Client: The target is NAD(P)H-hydrate epimerase from Bacillota: MHFVTGEKMRKIDKYCIENLGIPAIVLMENAALKVLKHLHTDKLKKYIIVAATGNNGGDGLAVARHLITMDKEVKVFILGSLDKTSKCFSINYNILKNMEADIQVIKNQNNINNLKKEIKKGDIVIDSIFGTGLSKSIKGEYKETIKVINKYSKHILSIDIPSGLNCDTGEIYNVCIKANETVTLQLNKKGFLNPNAKDYTGEVLIERIGMPPNIVDIF

The starting nanobody is: QVQLQESGGGLVQAGGSLRLSCAASGSGFRILYMGWYRQAPGKEREFVAGIESDGDVTYADSVKGRFTISRDNAKNTVYLQMNSLKPEDTAVYYCAVTAVEPDPYYPDVERLSVYWGQGTQVTVSS

Predicted structure:
Amino acid sequence: MHFVTGEKMRKIDKYCIENLGIPAIVLMENAALKVLKHLHTDKLKKYIIVAATGNNGGDGLAVARHLITMDKEVKVFILGSLDKTSKCFSINYNILKNMEADIQVIKNQNNINNLKKEIKKGDIVIDSIFGTGLSKSIKGEYKETIKVINKYSKHILSIDIPSGLNCDTGEIYNVCIKANETVTLQLNKKGFLNPNAKDYTGEVLIERIGMPPNIVDIF
Amino acid sequence: QVQLQESGGGLVQAGGSLRLSCAASGSGFRILYMGWYRQAPGKEREFVAGIESDGDVTYADSVKGRFTISRDNAKNTVYLQMNSLKPEDTAVYYCAVTAVEPDPYYPDVERLSVYWGQGTQVTVSS
């Protein structure tokens, strides 16, 4: 088994989509179903999803959609601009809007205070903010949101990688989600070799999302 | 389920050499990575050297050229050859193993676990 860098993971994603022709939305749907397996839906009822507007956020929105169809209480909080979203994020966002899901955009401290209130009532928070594409220090509402999640959550599950962890080194940028569990998608990330990353990843579970075997050997 | 046994530490004069070993035993896992970390009094544990299952090695800058990591796949044992030792190399050295094992509820899901040895003291006198 290989541990991959964020750059290699992006090349693998691109190859699957562009060369093999697997639609990006199909990979996202598979990812969401694999994450759902670990959300304790036989016991938990109230789910808080915190998503930025890229593909990691889109995974979280797809998870939220499934939880709603399972009659769960779901609150979605979005970080970032709805004018600058990935295509797959937009697809799932529009579905959630049509389903009249409870969605709030975090723009200011009042929205962060609302998030704090919902977290205190919730069973689990799903971290869907940053994946392998993070390359800079985390600022503003993103930083404050991560602090609130860490301080008030009963349980935190991160999709793919804890938001704020460097996927290559396992070091944090300046703030990082302290997950109880991380469901990492398809391949291990090189940063998980760092034993100190365990304080942020919690238990790491590797889920395959439908990429061909030996895909890592192409690069 | 993984048990780690470290050996090879001790007291040595500056400029000397030591060889550490760490043997992993147990069942129900595949070892992906074996590494050495060290912790001096009052300091945080720091990376020293690591070796992946495919043989790729990584060293901390402070030990490059002086330390060599290797593994014996037949014995599930990692070695750290430490040459040209300096007083600042004085620390407790910990073996770490990263392994995968099947999830007990979803056997097609793998769990990634990190196991630590008990540590072995290396003291380099001036």

Consultant: All structures and binding outcomes here are computed predictions, not assay measurements.

Client: Numbering each chain sequentially, how does the nanobody fare with p.Arg30Ser, p.Arg111Tyr and p.Leu112Ile?

Consultant: This candidate is predicted to impair binding greatly. In the starting CDR3, Arg111 forms a salt bridge with target Glu203, while Leu112 rests against target Phe3, Phe192 and Val204. Arg30 in CDR1 only grazes target Met1. Losing the charge pair or changing the branching at 112 could hurt, but the candidate has no reliable pose and the effects cannot be separated. The start remains the running best.

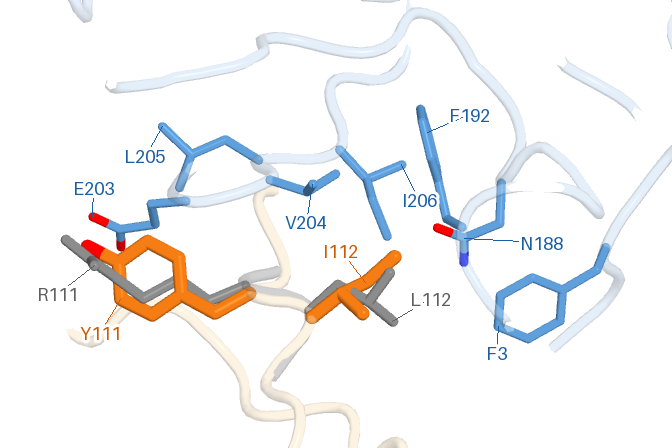
Mutations p.Leu112Ile and p.Arg111Tyr near target Phe192, Glu203 and Val204, with old side chains gray, new ones orange and target residues blue. The close-ups each come from a single predicted structure, whose polar contacts are dashed; the text counts only contacts that most of the models share.

Client: What about p.Tyr33Lys, p.Asp108Gln and p.Arg111Met?

Consultant: The calculation strongly disfavors them, so they are dropped. They remove Tyr33's ring from target Leu193, along with the charges that pair Asp108 with target Lys37 and Arg111 with target Glu203. Any of these losses might matter, and the new contacts cannot be modelled dependably.

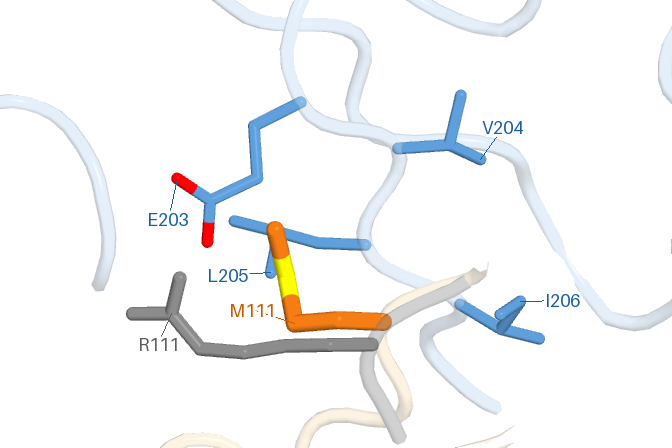
Mutation p.Arg111Met, laid onto the earlier design's pose, near target Glu203 and Leu205.

Client: What does p.Glu110Lys do in CDR3?

Consultant: It is predicted to improve binding and becomes the running best. Glutamate's contact is a backbone hydrogen bond with target Ile206. Lysine keeps that bond and adds packing against target Met1 and Ile206. Its long hydrocarbon stem may supply the benefit, since no new salt bridge appears.

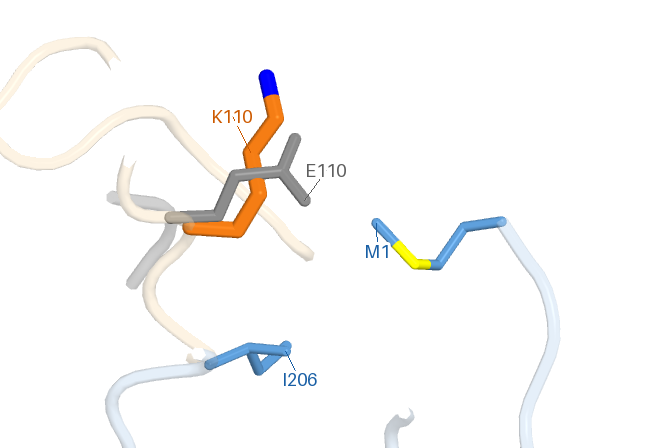
Mutation p.Glu110Lys beside target Met1 and Ile206.

Client: And p.Tyr33Trp in CDR1?

Consultant: This is disfavored by the calculation, so tyrosine stays. In the running best, Tyr33 lies against target Leu193 and Pro195. Tryptophan retains only the leucine contact, and binder Ala96 also loses touch with the proline. Although binder Val109 gains contact with target His38, the larger ring seems to fit this patch less well.

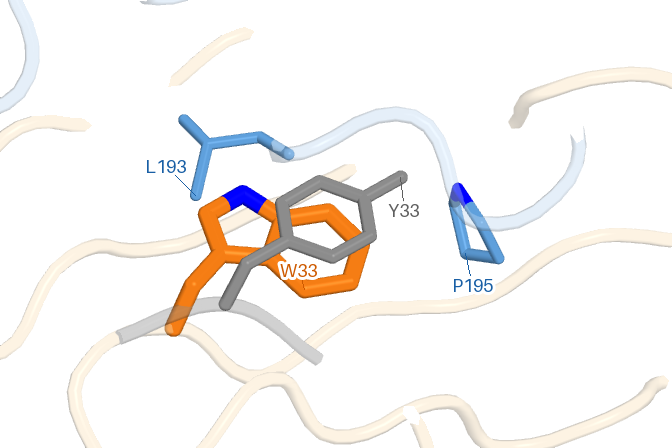
Mutation p.Tyr33Trp beside target Leu193 and Pro195.

Client: How do p.Arg30Gly, p.Tyr33Asp and p.Tyr106Asp fare together?

Consultant: They are predicted to impair binding severely and are not kept. Short, charged aspartates replace rings that cover target Leu193 and Pro195 from position 33, and target Lys37 and His38 from position 106. Lost packing is a plausible cause, though without a trustworthy pose or separate tests, no single mutation takes the blame.

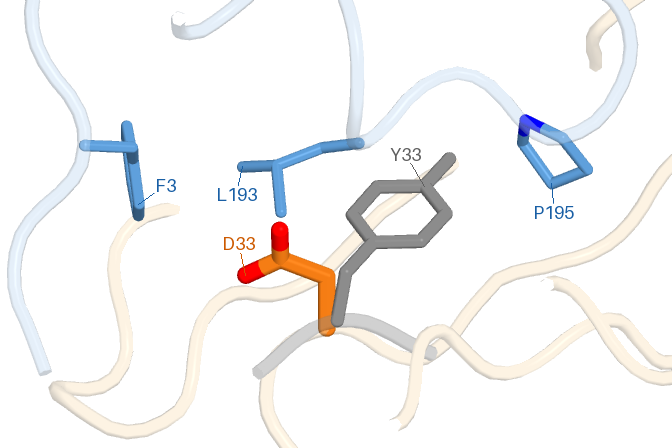
Mutation p.Tyr33Asp, laid onto the earlier design's pose, near target Leu193 and Pro195.

Client: What happens with p.Thr98Val in CDR3?

Consultant: The calculation favors it, and it joins the running best. Threonine at this stage hydrogen-bonds to the backbone of target Leu193. Valine, similar in shape but with a methyl replacing the hydroxyl, instead nestles against target Leu193 and Pro195. Binder Val109 also picks up target His38. Nonpolar contact apparently suits this spot better than the hydrogen bond.

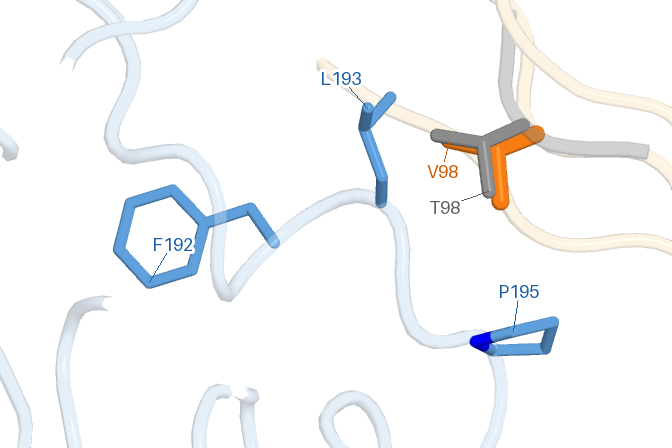
Mutation p.Thr98Val near target Phe192, Leu193 and Pro195.

Client: And p.Val114Ala, further along that loop?

Consultant: Predicted binding is essentially unchanged, so the running best keeps valine. Both side chains reach target Pro195 and Lys198, suggesting that the extra bulk adds little. Elsewhere, binder Arg111 and Trp116 gain packing with target Glu203 and Asn196 respectively, while binder Asp108 loses its salt bridge to target Lys37.

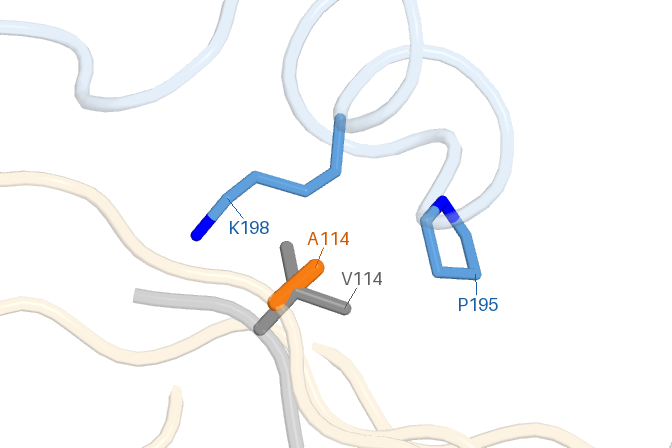
Mutation p.Val114Ala beside target Pro195 and Lys198.

Client: What is the effect of p.Leu112Lys?

Consultant: It is predicted to impair binding sharply, and leucine stays. Leu112 sits among target Asn188, Phe192, Val204 and Ile206, its backbone hydrogen-bonded to that of the valine. The candidate yields no convincing pose. Placing a charge in this largely hydrophobic pocket probably costs too much, because lysine must shed water to enter.

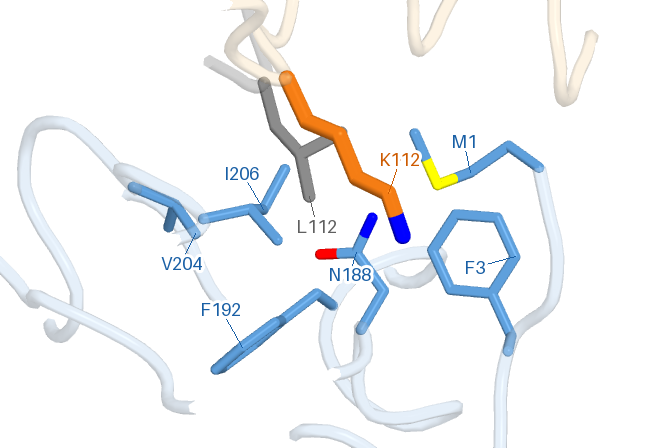
Mutation p.Leu112Lys, laid onto the earlier design's pose, near target Phe192, Val204 and Ile206.

Client: How about p.Leu112His?

Consultant: It is disfavored too, though less heavily, and is set aside. Histidine preserves the backbone bond to target Val204 and packing with target Phe192 and Val204. It adds hydrogen bonds to target Asn188 and the backbone of target Phe192, but no longer reaches target Ile206. Those polar bonds seemingly cannot replace leucine's hydrophobic fit.

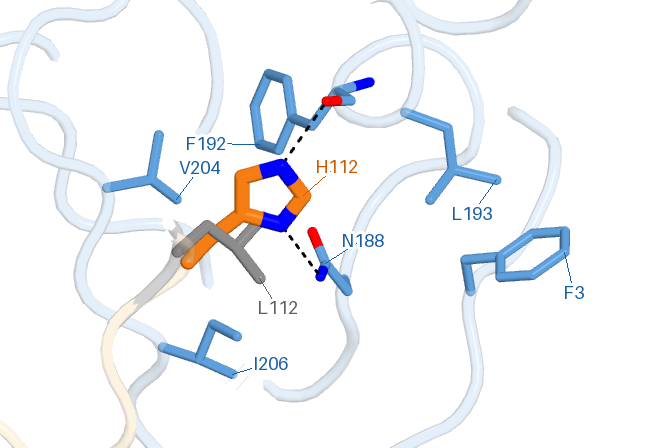
Mutation p.Leu112His among target Asn188, Phe192, Val204 and Ile206.

Client: What follows from p.Tyr106Arg in CDR3?

Consultant: The mutation is predicted to impair binding and is not carried forward. Tyrosine leans on target Lys37 and His38 and hydrogen-bonds to the lysine's backbone. Arginine offers only a hydrogen bond to target His38, and binder Lys110 loses contact with target Met1. The ring's packing is probably what is missed.

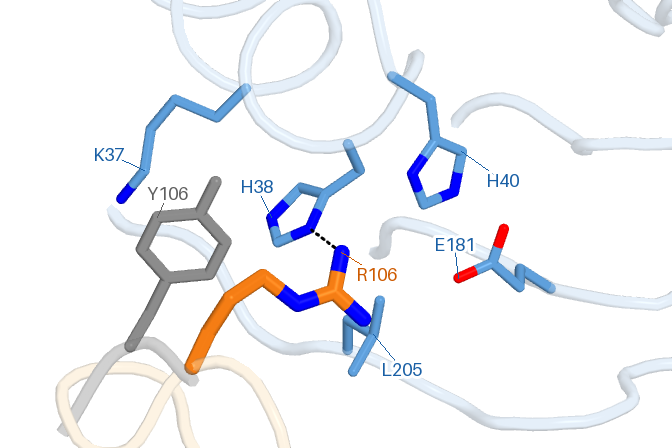
Mutation p.Tyr106Arg near target Lys37 and His38.

Client: And p.Ser53Ile in CDR2?

Consultant: This candidate is favored by the calculation and becomes the running best. Serine has no lasting contact, whereas isoleucine reaches target His2. Binder Arg30 and Leu32 now meet that histidine too, with Leu32 leaving target Met1 and Phe3 and gaining target Leu193. Binder Val109 loses target His38. The gain may reflect both the larger side chain and the rearranged packing around the target's N-terminus.

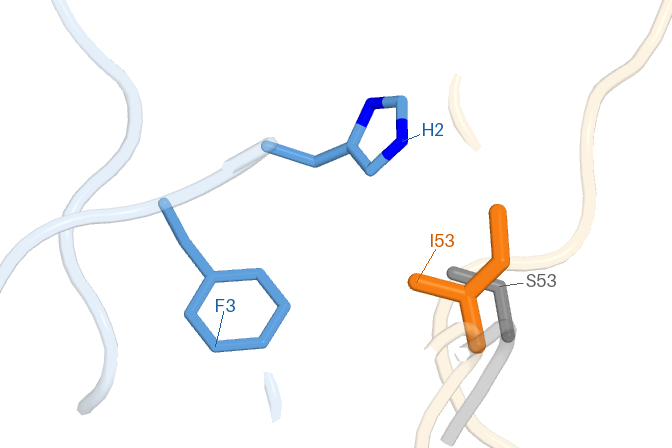
Mutation p.Ser53Ile beside target His2 and Phe3.

Client: What about combining p.Glu52Tyr, p.Asp56Glu and p.Tyr106Phe?

Consultant: The combination is predicted to improve binding, and all three enter the running best. In CDR2, Glu52 touches target Phe3 and Leu193 and forms a salt bridge with target Lys190. Tyr52 packs against all of them, while Glu56 takes over the salt bridge from a position where the shorter aspartate makes no stable contact. Phe106 still covers target Lys37 and His38 without tyrosine's hydrogen bond. Packing with target Ile206 shifts from binder Lys110 to Leu112, and binder Arg111 leaves target Leu205. Dividing packing and charge pairing between positions 52 and 56 may help, but no mutation is assessed alone.

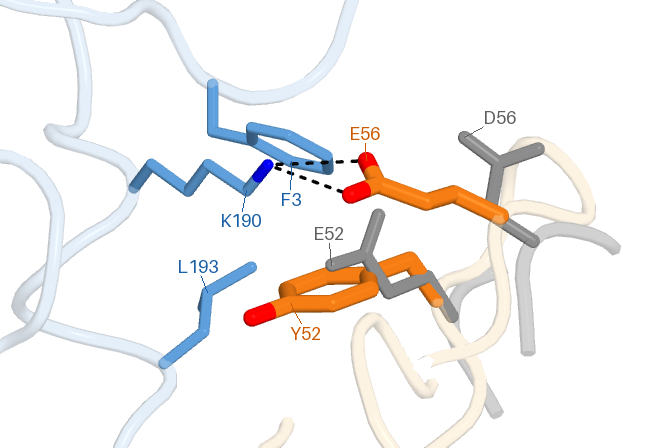
Mutations p.Glu52Tyr and p.Asp56Glu near target Phe3, Lys190 and Leu193.

Client: How does a candidate with p.Asp54Trp, p.Val98Asn and p.Phe106Thr compare?

Consultant: It is heavily disfavored by the calculation, leaving the running best unchanged. Asp54 only brushes target Phe3, and tryptophan adds considerable bulk there. Asn98 brings a polar amide to target Leu193 and Pro195, and Thr106 removes the ring beside target Lys37 and His38. Each could contribute, but the pose is too uncertain to say.

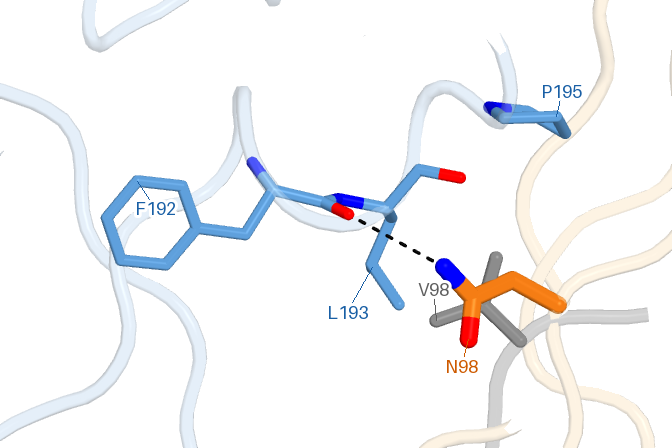
Mutation p.Val98Asn near target Phe192, Leu193 and Pro195.

Client: And p.Val109Asn, p.Lys110Val and p.Leu112Lys?

Consultant: Together they are predicted to impair binding greatly and are discarded. In the running best, Val109 touches target His38, Leu205 and Glu207, and Lys110 pairs its backbone with target Ile206. No reliable pose shows what replaces these contacts. Lysine at 112 is strongly disfavored alone and could account for the result, so the other mutations' effects remain unknown.

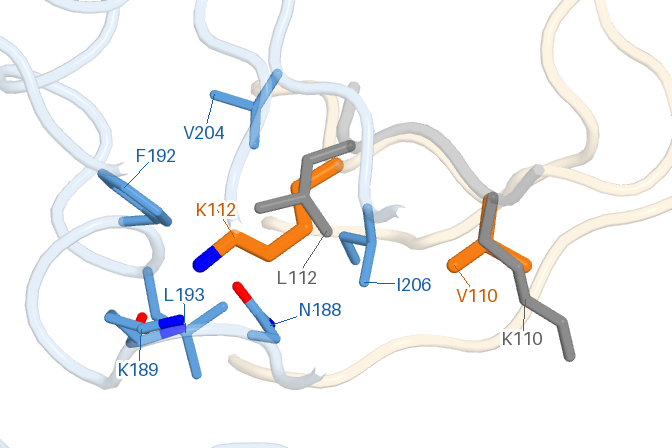
Mutations p.Leu112Lys and p.Lys110Val, laid onto the earlier design's pose, near target Phe192, Val204 and Ile206.

Client: Which design is best overall?

Consultant: It carries p.Glu52Tyr, p.Ser53Ile, p.Asp56Glu, p.Thr98Val, p.Tyr106Phe and p.Glu110Lys. The calculation strongly favors it over the start and models its interface with confidence. Its sequence is: QVQLQESGGGLVQAGGSLRLSCAASGSGFRILYMGWYRQAPGKEREFVAGIYIDGEVTYADSVKGRFTISRDNAKNTVYLQMNSLKPEDTAVYYCAVVAVEPDPYFPDVKRLSVYWGQGTQVTVSS

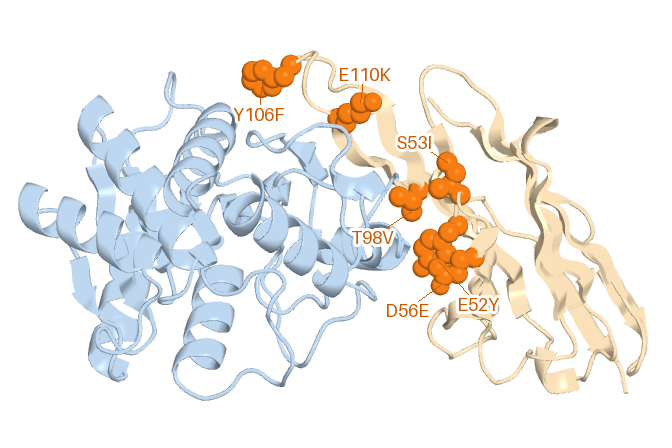
The whole final complex, with the target pale blue, the binder pale orange and side chains that differ from the start as orange spheres.

Client: What does this target want from a binder?

Consultant: The predictions favor a CDR3 whose backbone at 110 and 112 pairs with the target strand at Ile206 and Val204, with lysine preferred to glutamate at 110 and leucine at 112 beside target Phe192. They favor covering target Leu193 and Pro195 with binder Tyr33 and a small nonpolar residue, Val98. An aromatic ring at 106 appears to suit target Lys37 and His38, and isoleucine at 53 suits target His2. Position 114 tolerates valine or alanine.

The favored design also places Tyr52 against target Phe3, Lys190 and Leu193, and pairs binder Glu56, Asp108 and Arg111 with target Lys190, Lys37 and Glu203 respectively, though none of these contributions is isolated. The predictions argue against lysine or histidine at 112, tryptophan at 33 and arginine at 106 and, more tentatively, against trading the nonpolar packing at 33, 98 or 106 for polar or charged side chains.